Sequence changes in a minibinder against an HTH luxR-type domain-containing protein

The target is an HTH luxR-type domain-containing protein from Siphonobacter.

Target sequence: MNSCRLPLTIAYHLPALKAEQLSIINSLSDEYLLINLEDHHTPIHQAVSFLAPDFFLIQPPQLSLYQYTFGLLQQIRATPKLATKCIVFLSSEGNHQLFNSLDLSGLLPAIFSVQDLRSCLHQLQQGLRYASIPLTAVDNHPEMLNYLAKLTSREREVIGLIGWGESNQEIASKLSISVKTVENHKLRIVQKLSLQSTSKLRQIAIKILDRIS

Starting binder: MFFFRSIARVFREIFKKHEEVLRPEKERFDAITEEIEEEGDEEIQEELLERLKTVYHEARAALRAERRRRR

Predicted structure:
């Protein structure tokens, strides 16, 4: 009996990929079957479920799309019998801690080296996780954990969504409350944490999300 | 039908990149896509999409065999 294994398949959705990064992706064509999902009409979750690639590479094109990308990755991870390993490419300014909670296989910077990508794929094939973005930058900040103890459960939901980059309107929709109620929650959080302003709240929310994800 | 059109674009890219190796799979893909385009019954269209999935896996196997021959 000849057990011929199917070639490893990489599906990718990298809409803001520059020519240098595209060249790195194309350098894998001798080792992998490459599938480009950059058609903006492609229902990506359905395509990934249908194709069942070994790896799915995705780049949110801008910070406002990080929550959409997170939701898409949650859907893929929740799909029964789909073993696709996901790699997310993030800017250095993005909320990279948002993706820590997904049990993702890989996190890379949006401007990546060929060595980082090959190392990532190699470790994922061995069942390991890979991250070149520092996932532990705030681990030794116990004051961040104390912030959560001061907040109600609804206030923790609001600050988590702020850390994920959600607007007041998006938070209101997700929690089924008014935008005014979201603003009131934000003011109460600012008071409880003794912050100087709501602009500082966003910075703290990002750091707290990293600790709780 | 939007999903079928999206998947068909993916397959055409694969066949374009690997034209000589995947000629039999492309012929089967073309025959199945003609049946899907002529078929109005959504349940039968879903069955034909599952046949396309089989063609995809055969294409992967053909590419694996070609890589082994080149080594």

Every structure described here, and every gain, loss or lack of change in binding, is a computed estimate rather than a measurement.

The first mutant, E13R, is predicted to bind about as well as the starting design. Glu13, in the binder's first helix, has no stable contact, whereas arginine reaches a backbone hydrogen bond with target Asn36. The bond brings no net benefit, and the change is set aside.

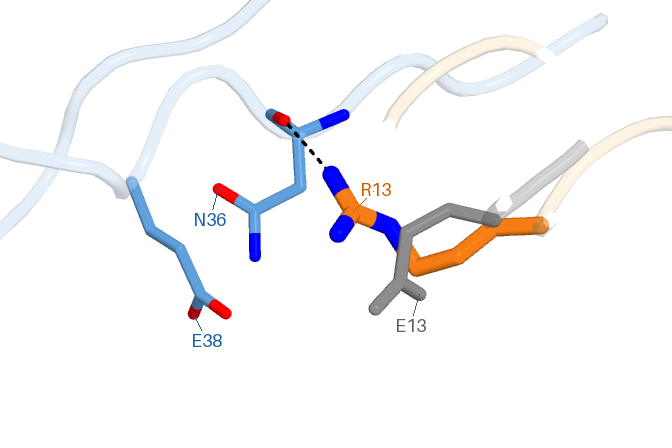
E13R near target Asn36 and Glu38, with the old side chain in gray, the new one in orange and target residues in blue. In every panel, a dashed line is a polar contact in that particular model; the description keeps to bonds found in a majority of the models.

L63W, in the third helix, is predicted to strengthen binding. Leucine rests against target Leu33, and the broader tryptophan ring also covers Tyr32, plausibly burying more nonpolar surface. Binder Val10 meanwhile shifts from target Ile35 to Leu37. This mutant becomes the best design so far.

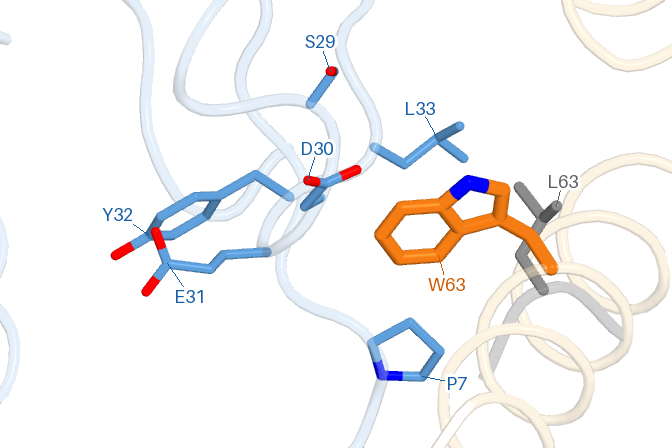
L63W beside target Pro7, Tyr32 and Leu33.

F3Y/A31E/T54D/R67F scores far below that design and is discarded. Binder Phe3 had lain against target Pro43, Gln46, Ala47 and Phe50, while binder Ala31, Thr54 and Arg67 made little or no contact. The mutant cannot be placed reliably on the target, so there are no new contacts to show which change is responsible.

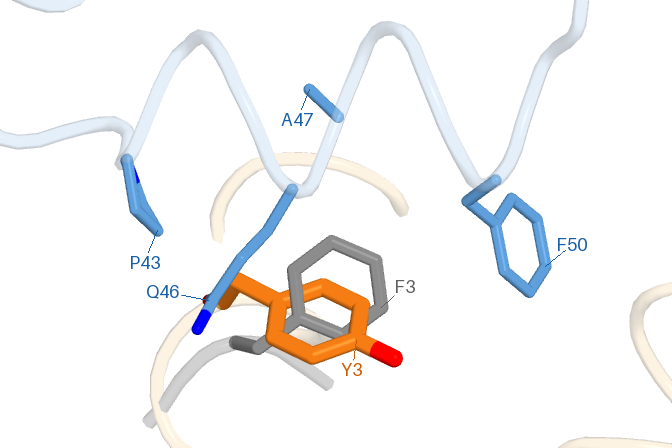
F3Y with target Pro43, Gln46, Ala47 and Phe50.

With W63V, the modelled interaction gets much weaker. The short valine loses target Tyr32 and only grazes Leu33, and the binder's first helix gives up contacts with target Asn36, Leu37 and Leu51. Binder Arg67 gains hydrogen bonds to the backbone of target Ser29 and Tyr32, apparently too little compensation in this setting. Tryptophan stays.

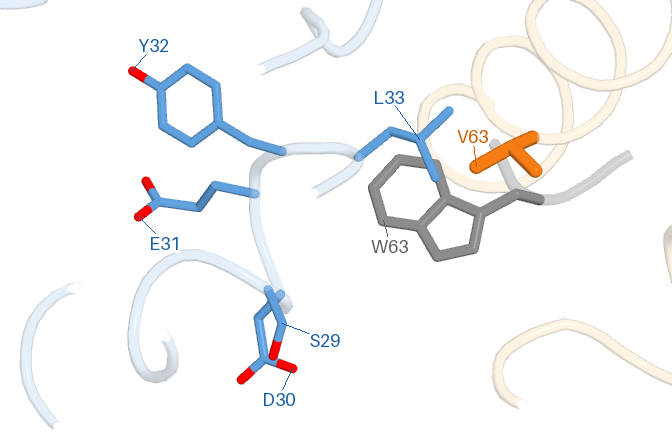
W63V beside target Tyr32 and Leu33.

R64G is predicted to bind far more tightly and is carried forward. The arginine had contacted target Leu6 and Pro7 and hydrogen-bonded to the Leu6 backbone, whereas glycine merely brushes Pro7. Binder Arg60 now lies against Leu6. Removing a long side chain may let the third helix settle better against this target loop, although the contacts alone do not explain so large a gain.

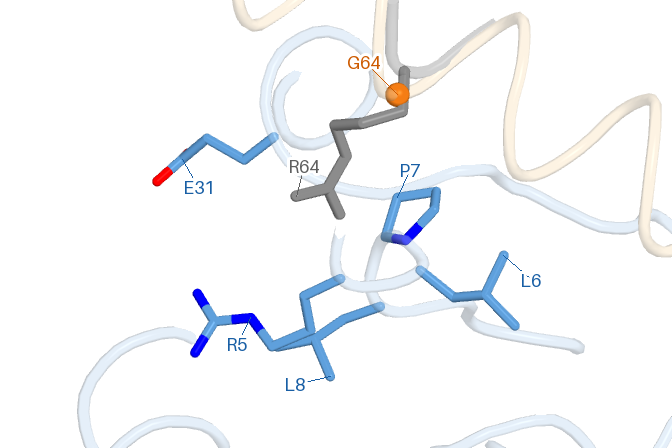
R64G alongside target Arg5, Leu6 and Pro7.

F11W is predicted to weaken binding sharply and is not kept. Binder Phe11 touches target Phe50 and Leu51, but tryptophan retains only Leu51, and binder Glu13 no longer rests against target Asn36. The larger ring may fit poorly here and disturb the seating of the first helix.

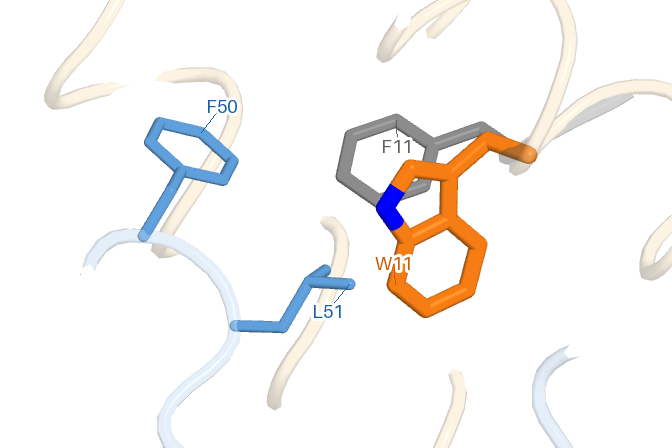
F11W next to target Phe50 and Leu51.

The mutant E13Q/K53R/W63V/R68A scores below the best design so far. On the binder, Arg53 adds hydrogen bonds to the backbone of target Ser49 and Phe50, but Gln13 lacks the glutamate's bond to target Asn36, and Val63 loses the tryptophan's contacts with target Pro7, Tyr32 and Leu33. Ala68 removes only a marginal contact. Lost nonpolar packing may outweigh the new bonds, though no single change can be blamed, and none is adopted.

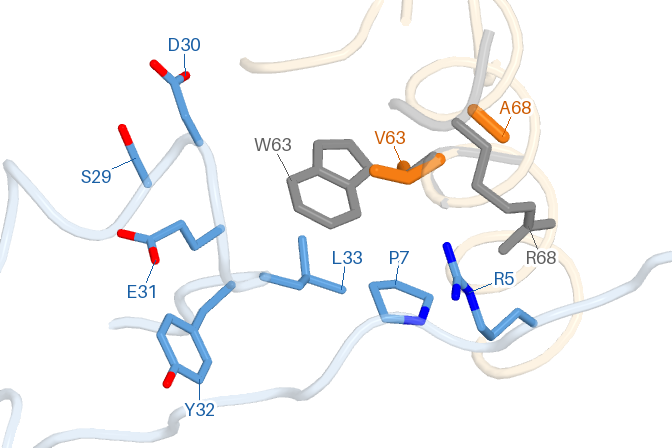
W63V and R68A with target Arg5, Pro7, Tyr32 and Leu33.

L49H, in the third helix, is predicted to bind more weakly and is dropped. Leucine and histidine both make only glancing contact with target Phe50, so the contacts offer no explanation. The more polar histidine may be less suited to the binder's own packing.

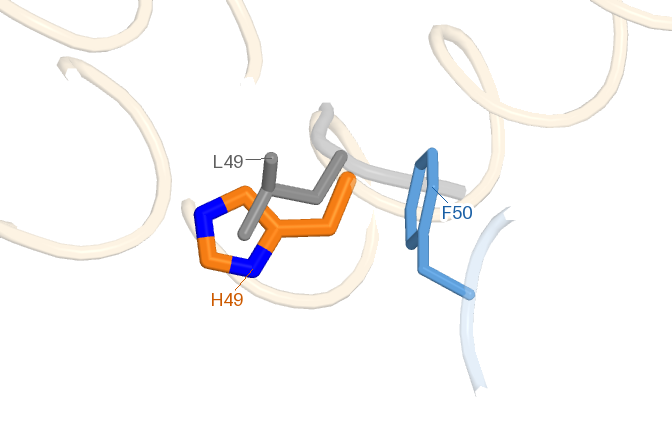
L49H near target Phe50.

For F3Y/K53R/W63L/R67M, the modelled interaction also gets weaker. Binder Tyr3 keeps only target Gln46 from the phenylalanine's patch, and binder Leu63 keeps only target Leu33. Binder Arg53 stays against target Phe50, and the new methionine gains target Glu31 and Tyr32. Binder Glu13 also leaves target Asn36 and sits near the like-charged Glu38. Any of these losses could contribute, and the mutant is passed over.

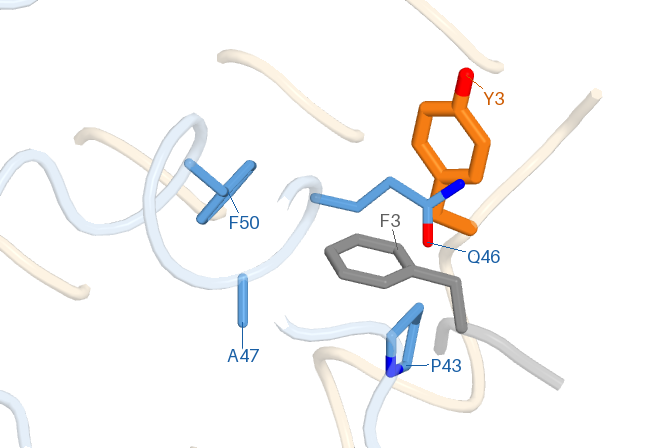
F3Y with target Pro43, Gln46, Ala47 and Phe50.

F3P/S6I/V10I/W63V is predicted to weaken binding greatly and is rejected. The new isoleucines add contacts, position 6 with target Thr42 and Pro43, and position 10 with target Leu51. However, proline loses most of what binder Phe3 touched, binder Val63 has no stable partner, and binder Ile7 leaves target Ala47 and Leu51. Losing both aromatic side chains may cost more than the isoleucines return.

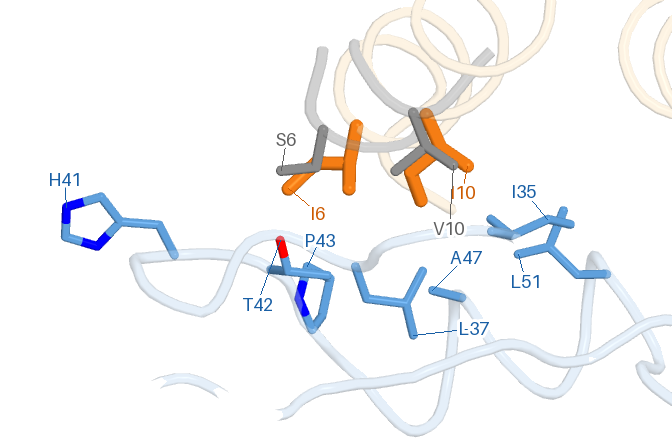
V10I and S6I among target Leu37, Thr42, Pro43 and Leu51.

E13R, now made in the L63W/R64G design, again leaves predicted binding essentially unchanged. Glutamate contacts and hydrogen-bonds to target Asn36, and arginine bonds to that residue's backbone. Since either charge serves, charge seems to matter little here, and glutamate remains.

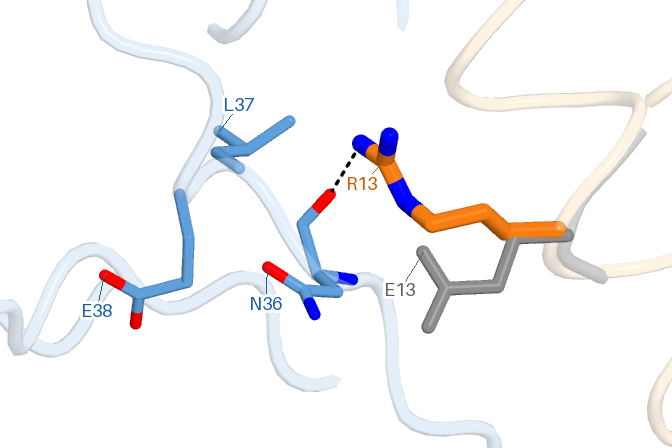
E13R beside target Asn36, Leu37 and Glu38.

A61V scores level with the best design so far and is not taken up. Valine firms up the alanine's light contact with target Leu6, which binder His57 now also reaches, but binder Arg60 loses target Leu33. These effects may cancel.

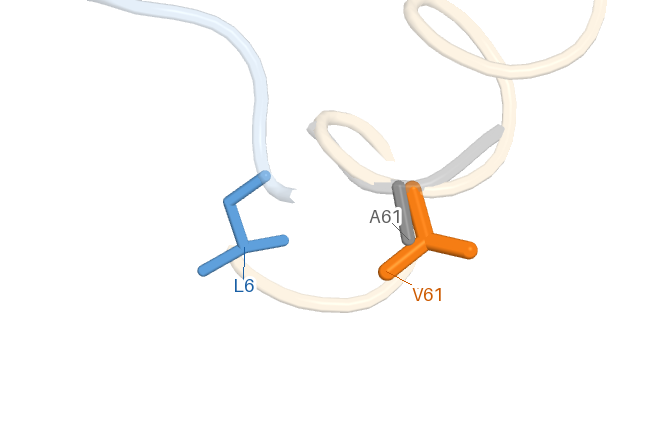
A61V next to target Leu6.

V10I/F11V/E13Q/W63V is predicted to strengthen binding and becomes the best design so far. Binder Ile10 keeps target Leu37 and adds Thr42, while binder Gln13 lies against target Asn36 and bonds to its backbone. The smaller Val11 only skims target Phe50 and Leu51, and Val63 of the binder has no lasting contact. Elsewhere, binder Ile14 gains target Leu33, binder Tyr56 gains target Phe50, and binder Arg60 hydrogen-bonds to target Thr9. The helices may sit better overall, but the credit belongs to the combination. Evidently tryptophan at position 63 is dispensable in some surroundings.

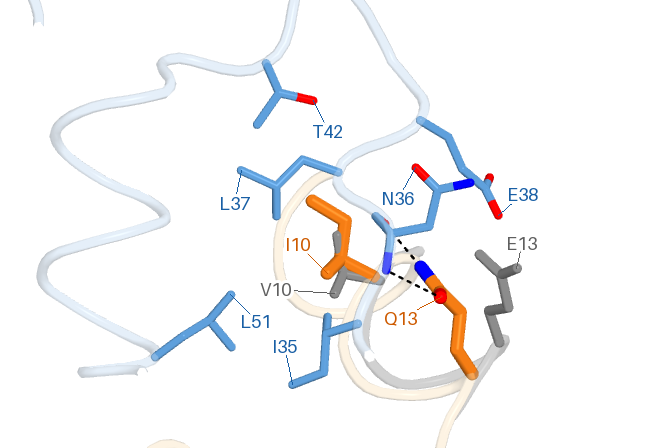
V10I and E13Q with target Asn36, Leu37 and Thr42.

F3L makes little difference to predicted binding, and phenylalanine is retained. Leucine keeps target Pro43 and Gln46 but not Ala47 or Phe50, and binder Ile7, Ile10 and Leu49 also shed contacts. The contacts do not explain this tolerance, but it suggests that an aromatic ring is not essential here.

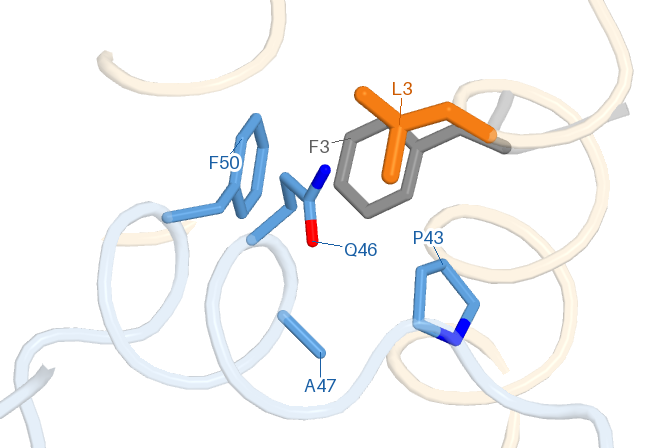
F3L with target Pro43, Gln46, Ala47 and Phe50.

With K53R, the modelled interaction is about as strong as before, so lysine stays. Both side chains lie along target Phe50, and arginine adds hydrogen bonds to the backbone of target Ser49 and Phe50. Such bonds may do little more than replace those made with water.

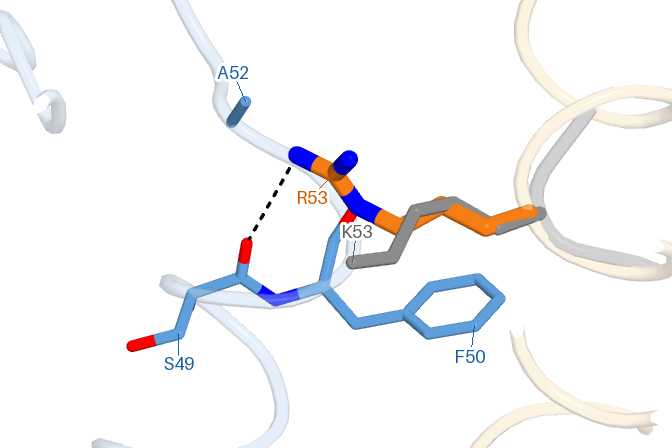
K53R beside target Ser49, Phe50 and Ala52.

I14L is predicted to bind about equally well and is not adopted. Isoleucine meets target Leu33 and Ile35, whereas leucine meets only Leu33. Either aliphatic shape seems adequate against this nonpolar strand.

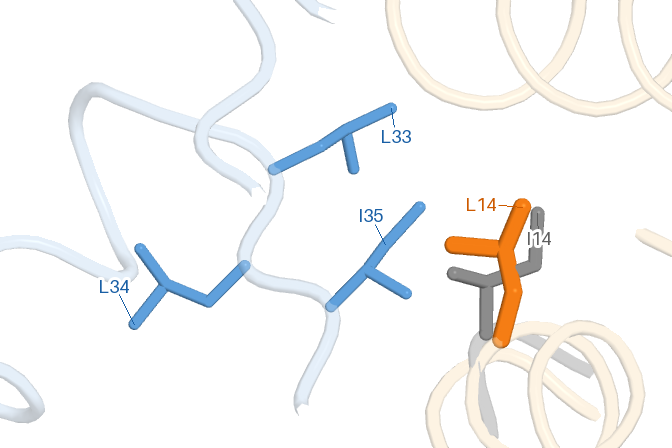
I14L against target Leu33, Leu34 and Ile35.

The best design overall differs from the start by V10I/F11V/E13Q/W63V/R64G. It is predicted to bind far more tightly than the starting design, with a confidently modelled interface.

Final binder: MFFFRSIARIVRQIFKKHEEVLRPEKERFDAITEEIEEEGDEEIQEELLERLKTVYHEARAAVGAERRRRR

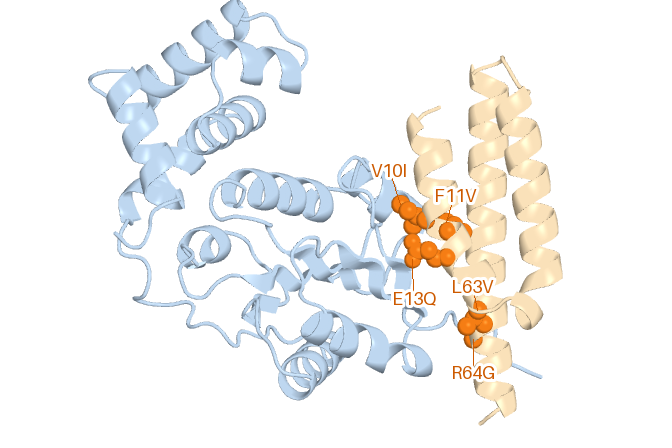
The final complex, with the target in pale blue, the binder in pale orange and side chains that differ from the start as orange spheres.

The predictions favor a binder that covers the target's nonpolar surface, from Leu33, Ile35 and Leu37 to Pro43, Ala47, Phe50 and Leu51. Hydrophobic side chains at binder positions 3, 7, 10 and 14 do this, together with binder Tyr56, which also hydrogen-bonds to the target Leu51 backbone. Binder Arg9 and Arg60 form salt bridges with target Asp39 and Asp54, respectively, and Arg60 also bonds to target Pro7 and Thr9. Positions 7, 9, 56 and 60 are never varied, so their importance is inferred from contacts alone. Binder positions 13 and 53 accept more than one long polar residue, and gain little from a switch to arginine.

The predictions also favor glycine over arginine at binder position 64, facing target Leu6 and Pro7. Position 63 depends on context: tryptophan is preferred when changed alone, while valine succeeds only together with V10I/F11V/E13Q in the Gly64 design. They disfavor tryptophan at position 11 and histidine at position 49, and tyrosine and proline at position 3 are suspect, although both appear only in mutants with several changes.